# Remodelling a nanobody against an acyl carrier protein

A tyrosine projects from a helix of the acyl carrier protein from Rhabditomorpha, offering both a ring to pack against and a hydroxyl to hydrogen-bond with. Beside it lie a glutamate and a methionine, and a neighbouring helix contributes two phenylalanines.

Target sequence: MVEDKLRRLTTFFTSKSFDEIDMGFSLENDINVDRGYFLEMMAGALTYHFGIETEASALEGFSTLQDIADYIASHQ

Starting nanobody, numbered sequentially along the chain: QVQLQESGGGLVQAGGSLRLSCAASGNTSSIMSMGWYRQAPGKERELVASITRRGSANYADSVKGRFTISRDNAKNTVYLQMNSLKPEDTAVYYCAAIVIYYDPDDPDILYKIVYWGQGTQVTVSS

A model of the two together, with the target as the first chain:
Amino acid sequence: MVEDKLRRLTTFFTSKSFDEIDMGFSLENDINVDRGYFLEMMAGALTYHFGIETEASALEGFSTLQDIADYIASHQ
Amino acid sequence: QVQLQESGGGLVQAGGSLRLSCAASGNTSSIMSMGWYRQAPGKERELVASITRRGSANYADSVKGRFTISRDNAKNTVYLQMNSLKPEDTAVYYCAAIVIYYDPDDPDILYKIVYWGQGTQVTVSS
Repeated sequence: MVEDKLRRLTTFFTSKSFDEIDMGFSLENDINVDRGYFLEMMAGALTYHFGIETEASALEGFSTLQDIADYIASHQ
Repeated sequence: QVQLQESGGGLVQAGGSLRLSCAASGNTSSIMSMGWYRQAPGKERELVASITRRGSANYADSVKGRFTISRDNAKNTVYLQMNSLKPEDTAVYYCAAIVIYYDPDDPDILYKIVYWGQGTQVTVSS
């Protein structure tokens, strides 16, 4: 559920298909979008749709989608 | 709903510059990013540049260093400054706004919605 939402959001922000994205998906390599742009879009989603007030800077140390999922779990 | 109005296209010689503008109206608070796509005859529409609310930009490799996207949040307007134009930049340029929709009846269902302008022609002559 959270995992599927994060995978779908990643398809919206990148050119990757859903099948190319698992929770080990790298946020640093071969994402076909500027990393700063991606992190700002994801921070917006965490803030607006998960209710977790998030700046992109909070996500800068993350390497995979699983790190974002763990972040969500620790703030719910 | 979001409405987009482009302006600034035209005919320019290679090496020249143009500046495109796109003003957004309607439910602009729902927009996550705005940007520009282009479509040349016989080709698929491709991303040129996009920018978040906070100003982080993303560019296609073919335009990096030549094009700059910027945003005026007070006017809900994005600009594309196009420098060092080449004949291969000739296309219809479309403004786009990305909104993420969450289904109110099922919060596990979400969509990307892209609102498009009507397009503005850019023609670069050699």

All structures and outcomes here were computed, not measured, with effects on binding judged from how well each modelled interface scored.

At the start, the nanobody's CDR1 and CDR2 gathered around that tyrosine, the target's Tyr37, along with Glu40 and Met41. CDR3 reached the target's Lys5, Leu9, Phe12, Phe13 and His49. Each mutant carried two swaps in the nanobody and was compared with the incumbent, the best design up to that point.

## Thr52→Tyr/Arg54→Lys

This CDR2 pair was predicted to be severely damaging. Tyr52 still packed against the target's Tyr37, Glu40 and Met41 but lost threonine's hydrogen bond to Glu40, while Lys54 preserved the salt bridge to the target's Glu55. Replacing a short hydrogen-bond donor with a bulky ring seemed the likelier cause, though neither swap was tested alone.

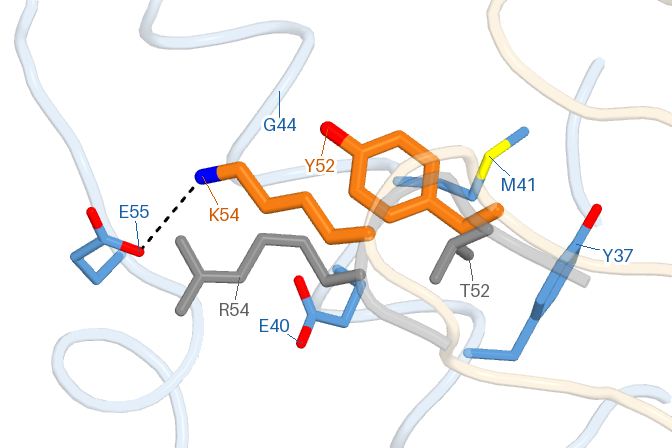
Thr52→Tyr/Arg54→Lys near the target's Tyr37, Glu40, Met41 and Glu55, with old side chains gray, new ones orange and target residues blue. These views use one predicted model apiece and draw its polar contacts as dashes; the description keeps to bonds found in a majority of the models.

## Tyr102→Asp/Tyr111→Asn

These CDR3 swaps were predicted to be advantageous, and the mutant became the incumbent. Asp102 hydrogen-bonded to the target's His49, where tyrosine had only packed. Asn111 traded a faint touch on the target's Phe12 for a hydrogen bond to Arg8. Small polar groups may suit these polar partners, and the gain came despite the nanobody's Asp108 losing its salt bridge to the target's Lys5.

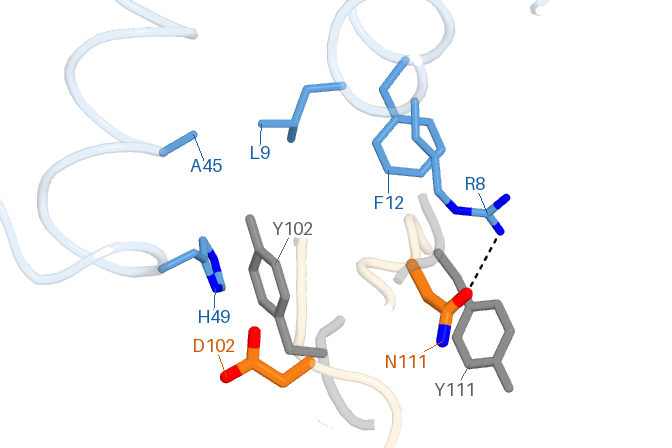
Tyr102→Asp/Tyr111→Asn with the target's Arg8, Phe12 and His49.

## Arg54→Ile/Ala57→Asn

The prediction for this CDR2 mutant was plainly damaging. Ile54 kept the packing on the target's Glu40 but could not form arginine's salt bridge to Glu55. Asn57, like alanine, only grazed the target's Asp34 and Tyr37. A greasy side chain beside two carboxylates may have been a poor match.

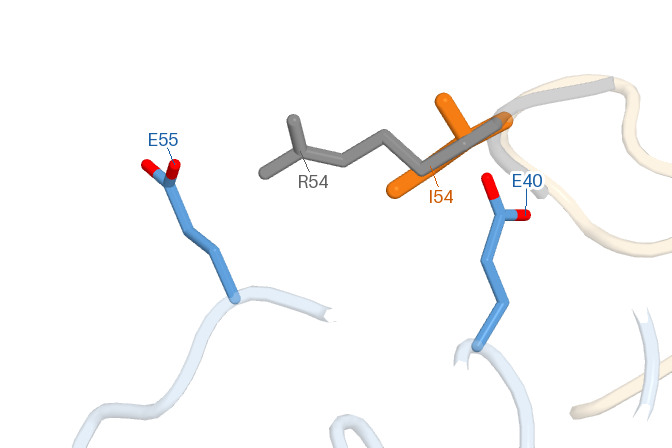
Arg54→Ile beside the target's Glu40 and Glu55.

## Ser33→Tyr/Lys112→Gly

Combining these CDR1 and CDR3 swaps was predicted to be highly damaging. Ser33 had packed and hydrogen-bonded against the target's Tyr37. Tyr33 gave up both contacts and reached instead to Phe13 and the backbone of Phe12. Gly112 lost most of lysine's packing on the target's Phe12, so either swap could have contributed.

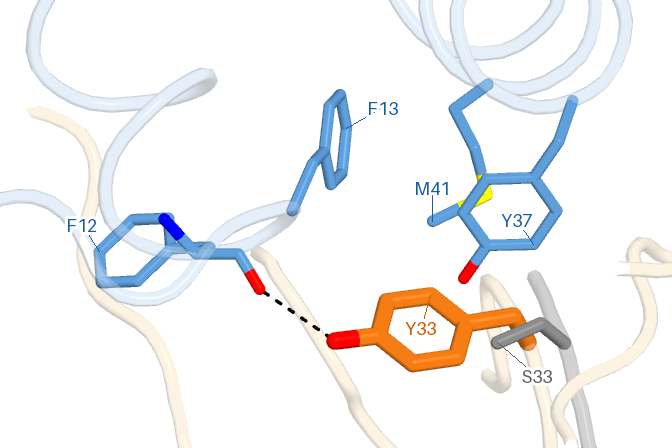
Ser33→Tyr among the target's Phe12, Phe13, Tyr37 and Met41.

## Ser29→Phe/Ala57→Thr

This mutant was predicted to be tolerated, leaving the incumbent in place. Position 29 in CDR1 made no lasting target contact with either side chain, and Thr57 brushed the target's Asp34 and Tyr37 as alanine had.

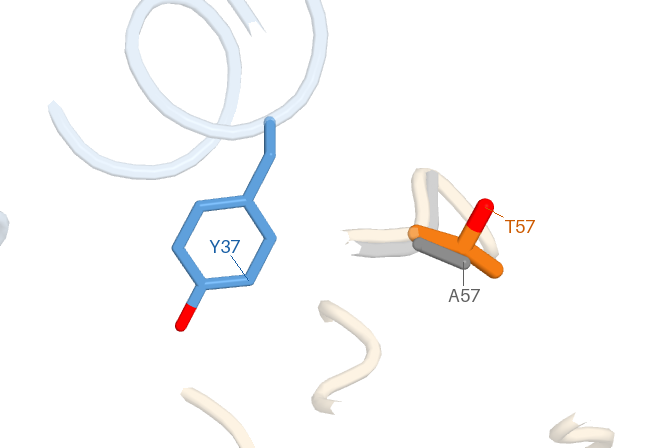
Ala57→Thr near the target's Tyr37.

## Ser50→Leu/Tyr101→Met

The pair was predicted to be advantageous and was carried forward. In CDR2, Leu50 gave up serine's hydrogen bond to the target's Tyr37 but kept the packing. In CDR3, Met101 skimmed the target's His49, as tyrosine had. Leucine may cover the Tyr37 ring more fully, although the contacts alone did not explain the gain.

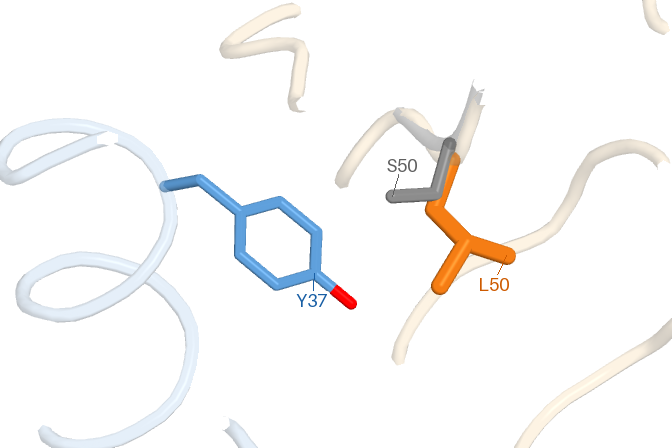
Ser50→Leu against the target's Tyr37.

## Arg54→Gln/Ile109→Leu

These swaps were predicted to be tolerated, without displacing the incumbent. Gln54 packed on the target's Glu40 but lost the Glu55 salt bridge, and Leu109 in CDR3 took over isoleucine's packing on the target's Arg8. The bridge therefore looked dispensable, and its loss alone probably did not explain the earlier Ile54 mutant.

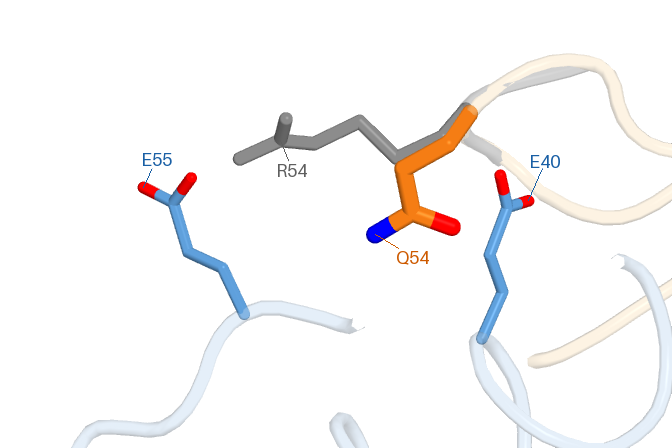
Arg54→Gln beside the target's Glu40 and Glu55.

## Leu50→His/Asn111→Thr

Here the predicted effect was clearly damaging. His50 packed on the target's Tyr37 and added a hydrogen bond to it. Thr111 lost asparagine's bond to the target's Arg8, and the backbone of the nanobody's Leu110 let go of Arg8 too. The new bond apparently did not make up for losing leucine, the Arg8 contacts, or both.

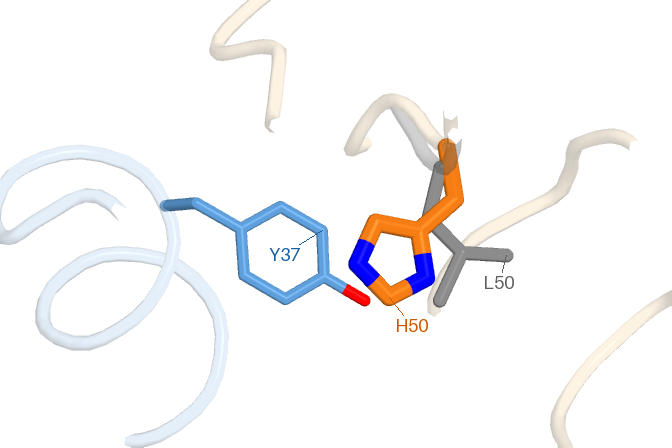
Leu50→His against the target's Tyr37.

## Ser33→Pro/Lys112→Ala

This combination was predicted to be damaging. Pro33 still packed on the target's Tyr37 and Met41, and Ala112 still met Phe12, but the hydrogen bond from position 33 to Tyr37 disappeared. That suggested a role for serine's hydroxyl, though proline's backbone constraint or the shorter side chain at 112 could also have mattered.

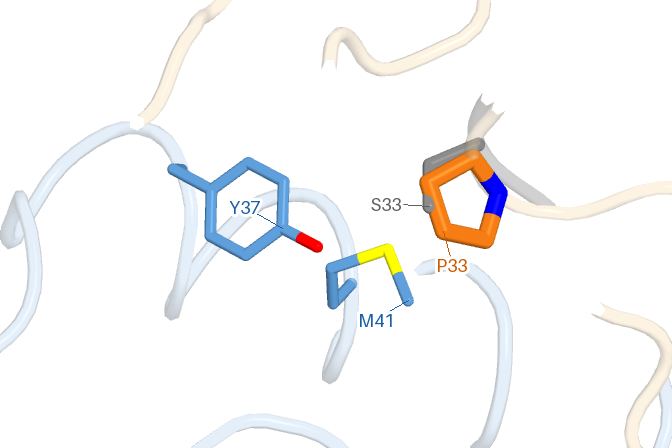
Ser33→Pro with the target's Tyr37 and Met41.

## Leu50→Pro/Ile100→Thr

The modelling predicted this pair to be severely damaging. Ile100 in CDR3 had packed on the target's Phe12, Phe13 and His49, whereas Thr100 met only Tyr48. Pro50 stayed on the target's Tyr37, but the whole pose shifted, pulling the nanobody's Ser33 off that ring and bringing framework residues against the target. Proline may have distorted its strand, or threonine may have been too polar for the aromatic patch.

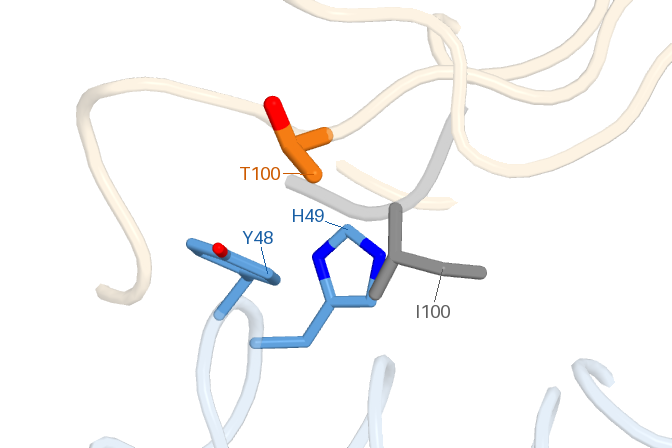
Ile100→Thr near the target's Tyr48 and His49, with the old binder laid onto the new pose.

## Ser33→Gly/Leu50→Ser

Shortening both side chains was predicted to be strongly damaging. Gly33 lost the target's Tyr37 and scarcely reached Met41. Ser50 recovered its hydrogen bond to Tyr37, which evidently could not compensate. Stripping side-chain atoms from two positions around one ring probably left it poorly held.

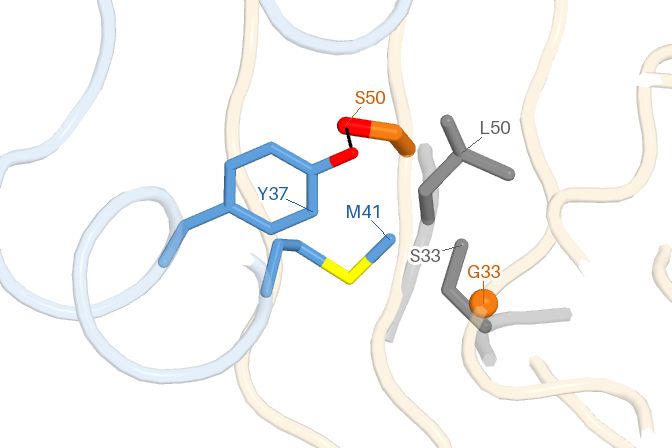
Ser33→Gly/Leu50→Ser around the target's Tyr37 and Met41.

## Ser33→Lys/Gly55→Thr

This mutant was predicted to be very damaging. Ser33 had nestled against the target's Tyr37 and Met41, and Gly55 in CDR2 had grazed Glu40, but no reliable arrangement of the new complex emerged. Lysine may have been too long and charged for that spot, or the loop may have needed glycine's flexibility.

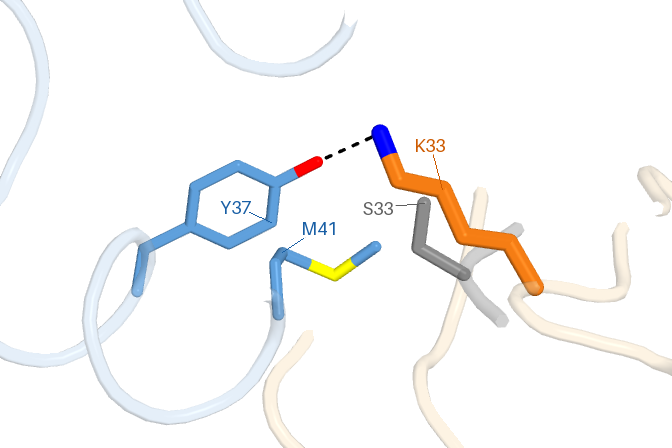
Ser33→Lys with the target's Tyr37 and Met41.

## Ala57→Ile/Asn58→Val

These adjacent CDR2 swaps were predicted to be heavily damaging. Asn58 had packed along the target's loop at Val33 and Asp34 and hydrogen-bonded to the Asp34 backbone. Val58 retained only the packing on the target's Tyr37, while Ile57 remained peripheral. Losing the amide's hold on that loop was the more plausible cause.

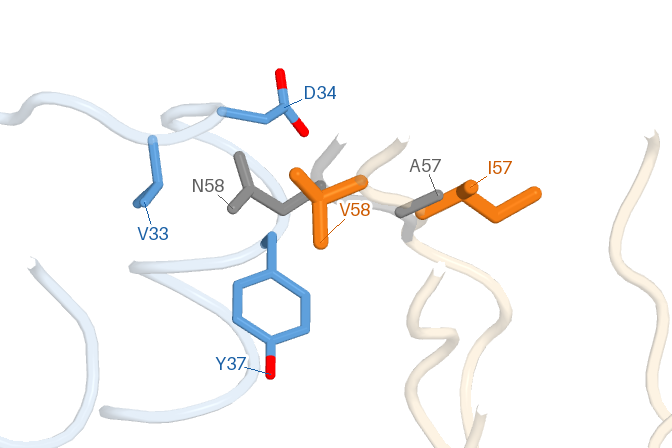
Ala57→Ile/Asn58→Val beside the target's Val33, Asp34 and Tyr37.

## Arg54→Asn/Ile98→Val

The predicted result was a tolerated pair, so the incumbent stayed. Asn54, like glutamine before it, packed on the target's Glu40 without bridging to Glu55. Val98 in CDR3 made the same slight contact with the target's Met41 as isoleucine. A neutral polar group again seemed sufficient at 54.

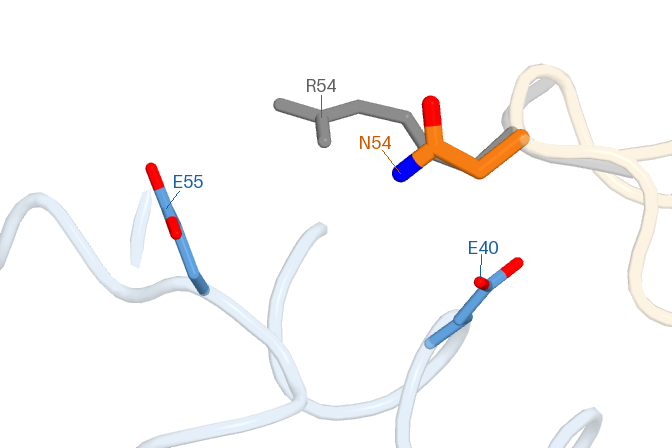
Arg54→Asn beside the target's Glu40 and Glu55.

## Ala57→Thr/Asp102→Ser

Together these were predicted to be tolerated, and they were not kept. Thr57 again made only glancing contacts, while Ser102 lost aspartate's hydrogen bond to the target's His49. That bond was thus unlikely to have been the main source of the earlier gain from Tyr102→Asp/Tyr111→Asn.

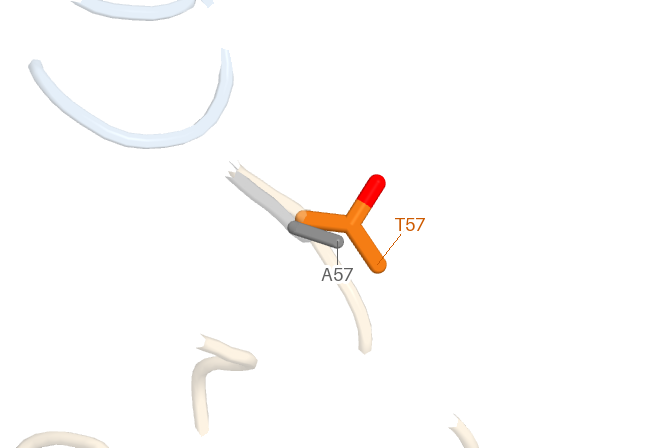
Ala57→Thr, with no target residue near enough to be drawn.

## Ile109→Trp/Lys112→Phe

Introducing two aromatics into CDR3 was predicted to be advantageous, giving a new incumbent. Trp109 packed on the target's Arg8, as isoleucine had. Lys112 had met only the target's Phe12, whereas Phe112 packed against Leu9, Phe12, Phe13 and Met41. CDR1 also gained packing on the target's Tyr48, while the nanobody's Ile100 left Phe12. Filling this hydrophobic patch with a ring probably helped, though tryptophan may have shared the credit.

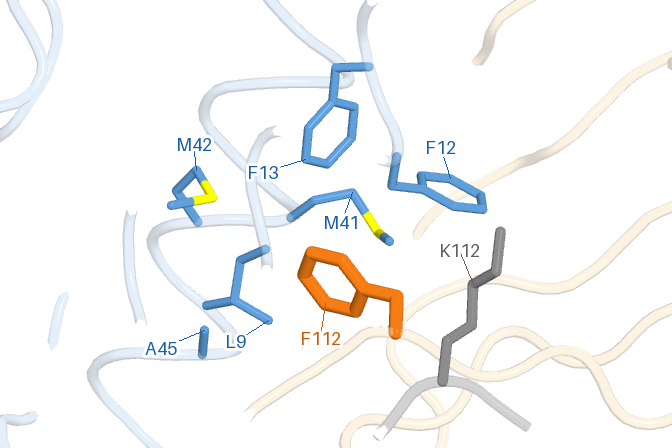
Lys112→Phe among the target's Leu9, Phe12, Phe13 and Met41.

## What this target wants from a binder

That last mutant was the overall best. It carried Ser50→Leu/Tyr101→Met/Tyr102→Asp/Ile109→Trp/Tyr111→Asn/Lys112→Phe and was predicted to bind far better than the start, through a confidently modelled interface.

Final nanobody: QVQLQESGGGLVQAGGSLRLSCAASGNTSSIMSMGWYRQAPGKERELVALITRRGSANYADSVKGRFTISRDNAKNTVYLQMNSLKPEDTAVYYCAAIVIMDDPDDPDWLNFIVYWGQGTQVTVSS

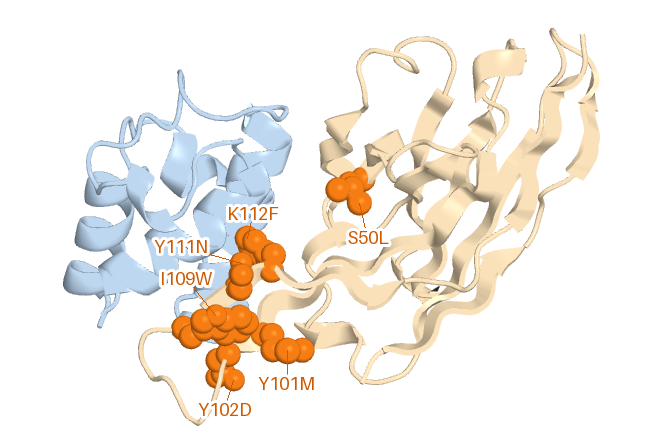
The final complex, with the target pale blue, the nanobody pale orange and side chains differing from the start as orange spheres.

Because the swaps came in pairs, each positional preference is an inference. Around the target's Tyr37, the predictions favored a small hydroxyl at nanobody position 33 and an aliphatic leucine at 50. They also favored keeping short polar side chains in CDR2: Thr52, like the unchanged Ser56, bonded to the target's Glu40, and Asn58 bonded to the Asp34 backbone.

On the hydrophobic face formed by the target's Leu9, Phe12, Phe13 and Met41, the predictions favored an aromatic at nanobody position 112, with a nonpolar Ile100 alongside. Trp109 and Asn111 suited the target's Arg8, both by packing in the final model. Nanobody positions 29 and 102 allowed some latitude, and 54 accepted neutral amides.

The predictions argued against bulk at 33 or 52, glycine at 33, proline at 33 or 50, a polar residue at 100, and nonpolar replacements at 54 or 58.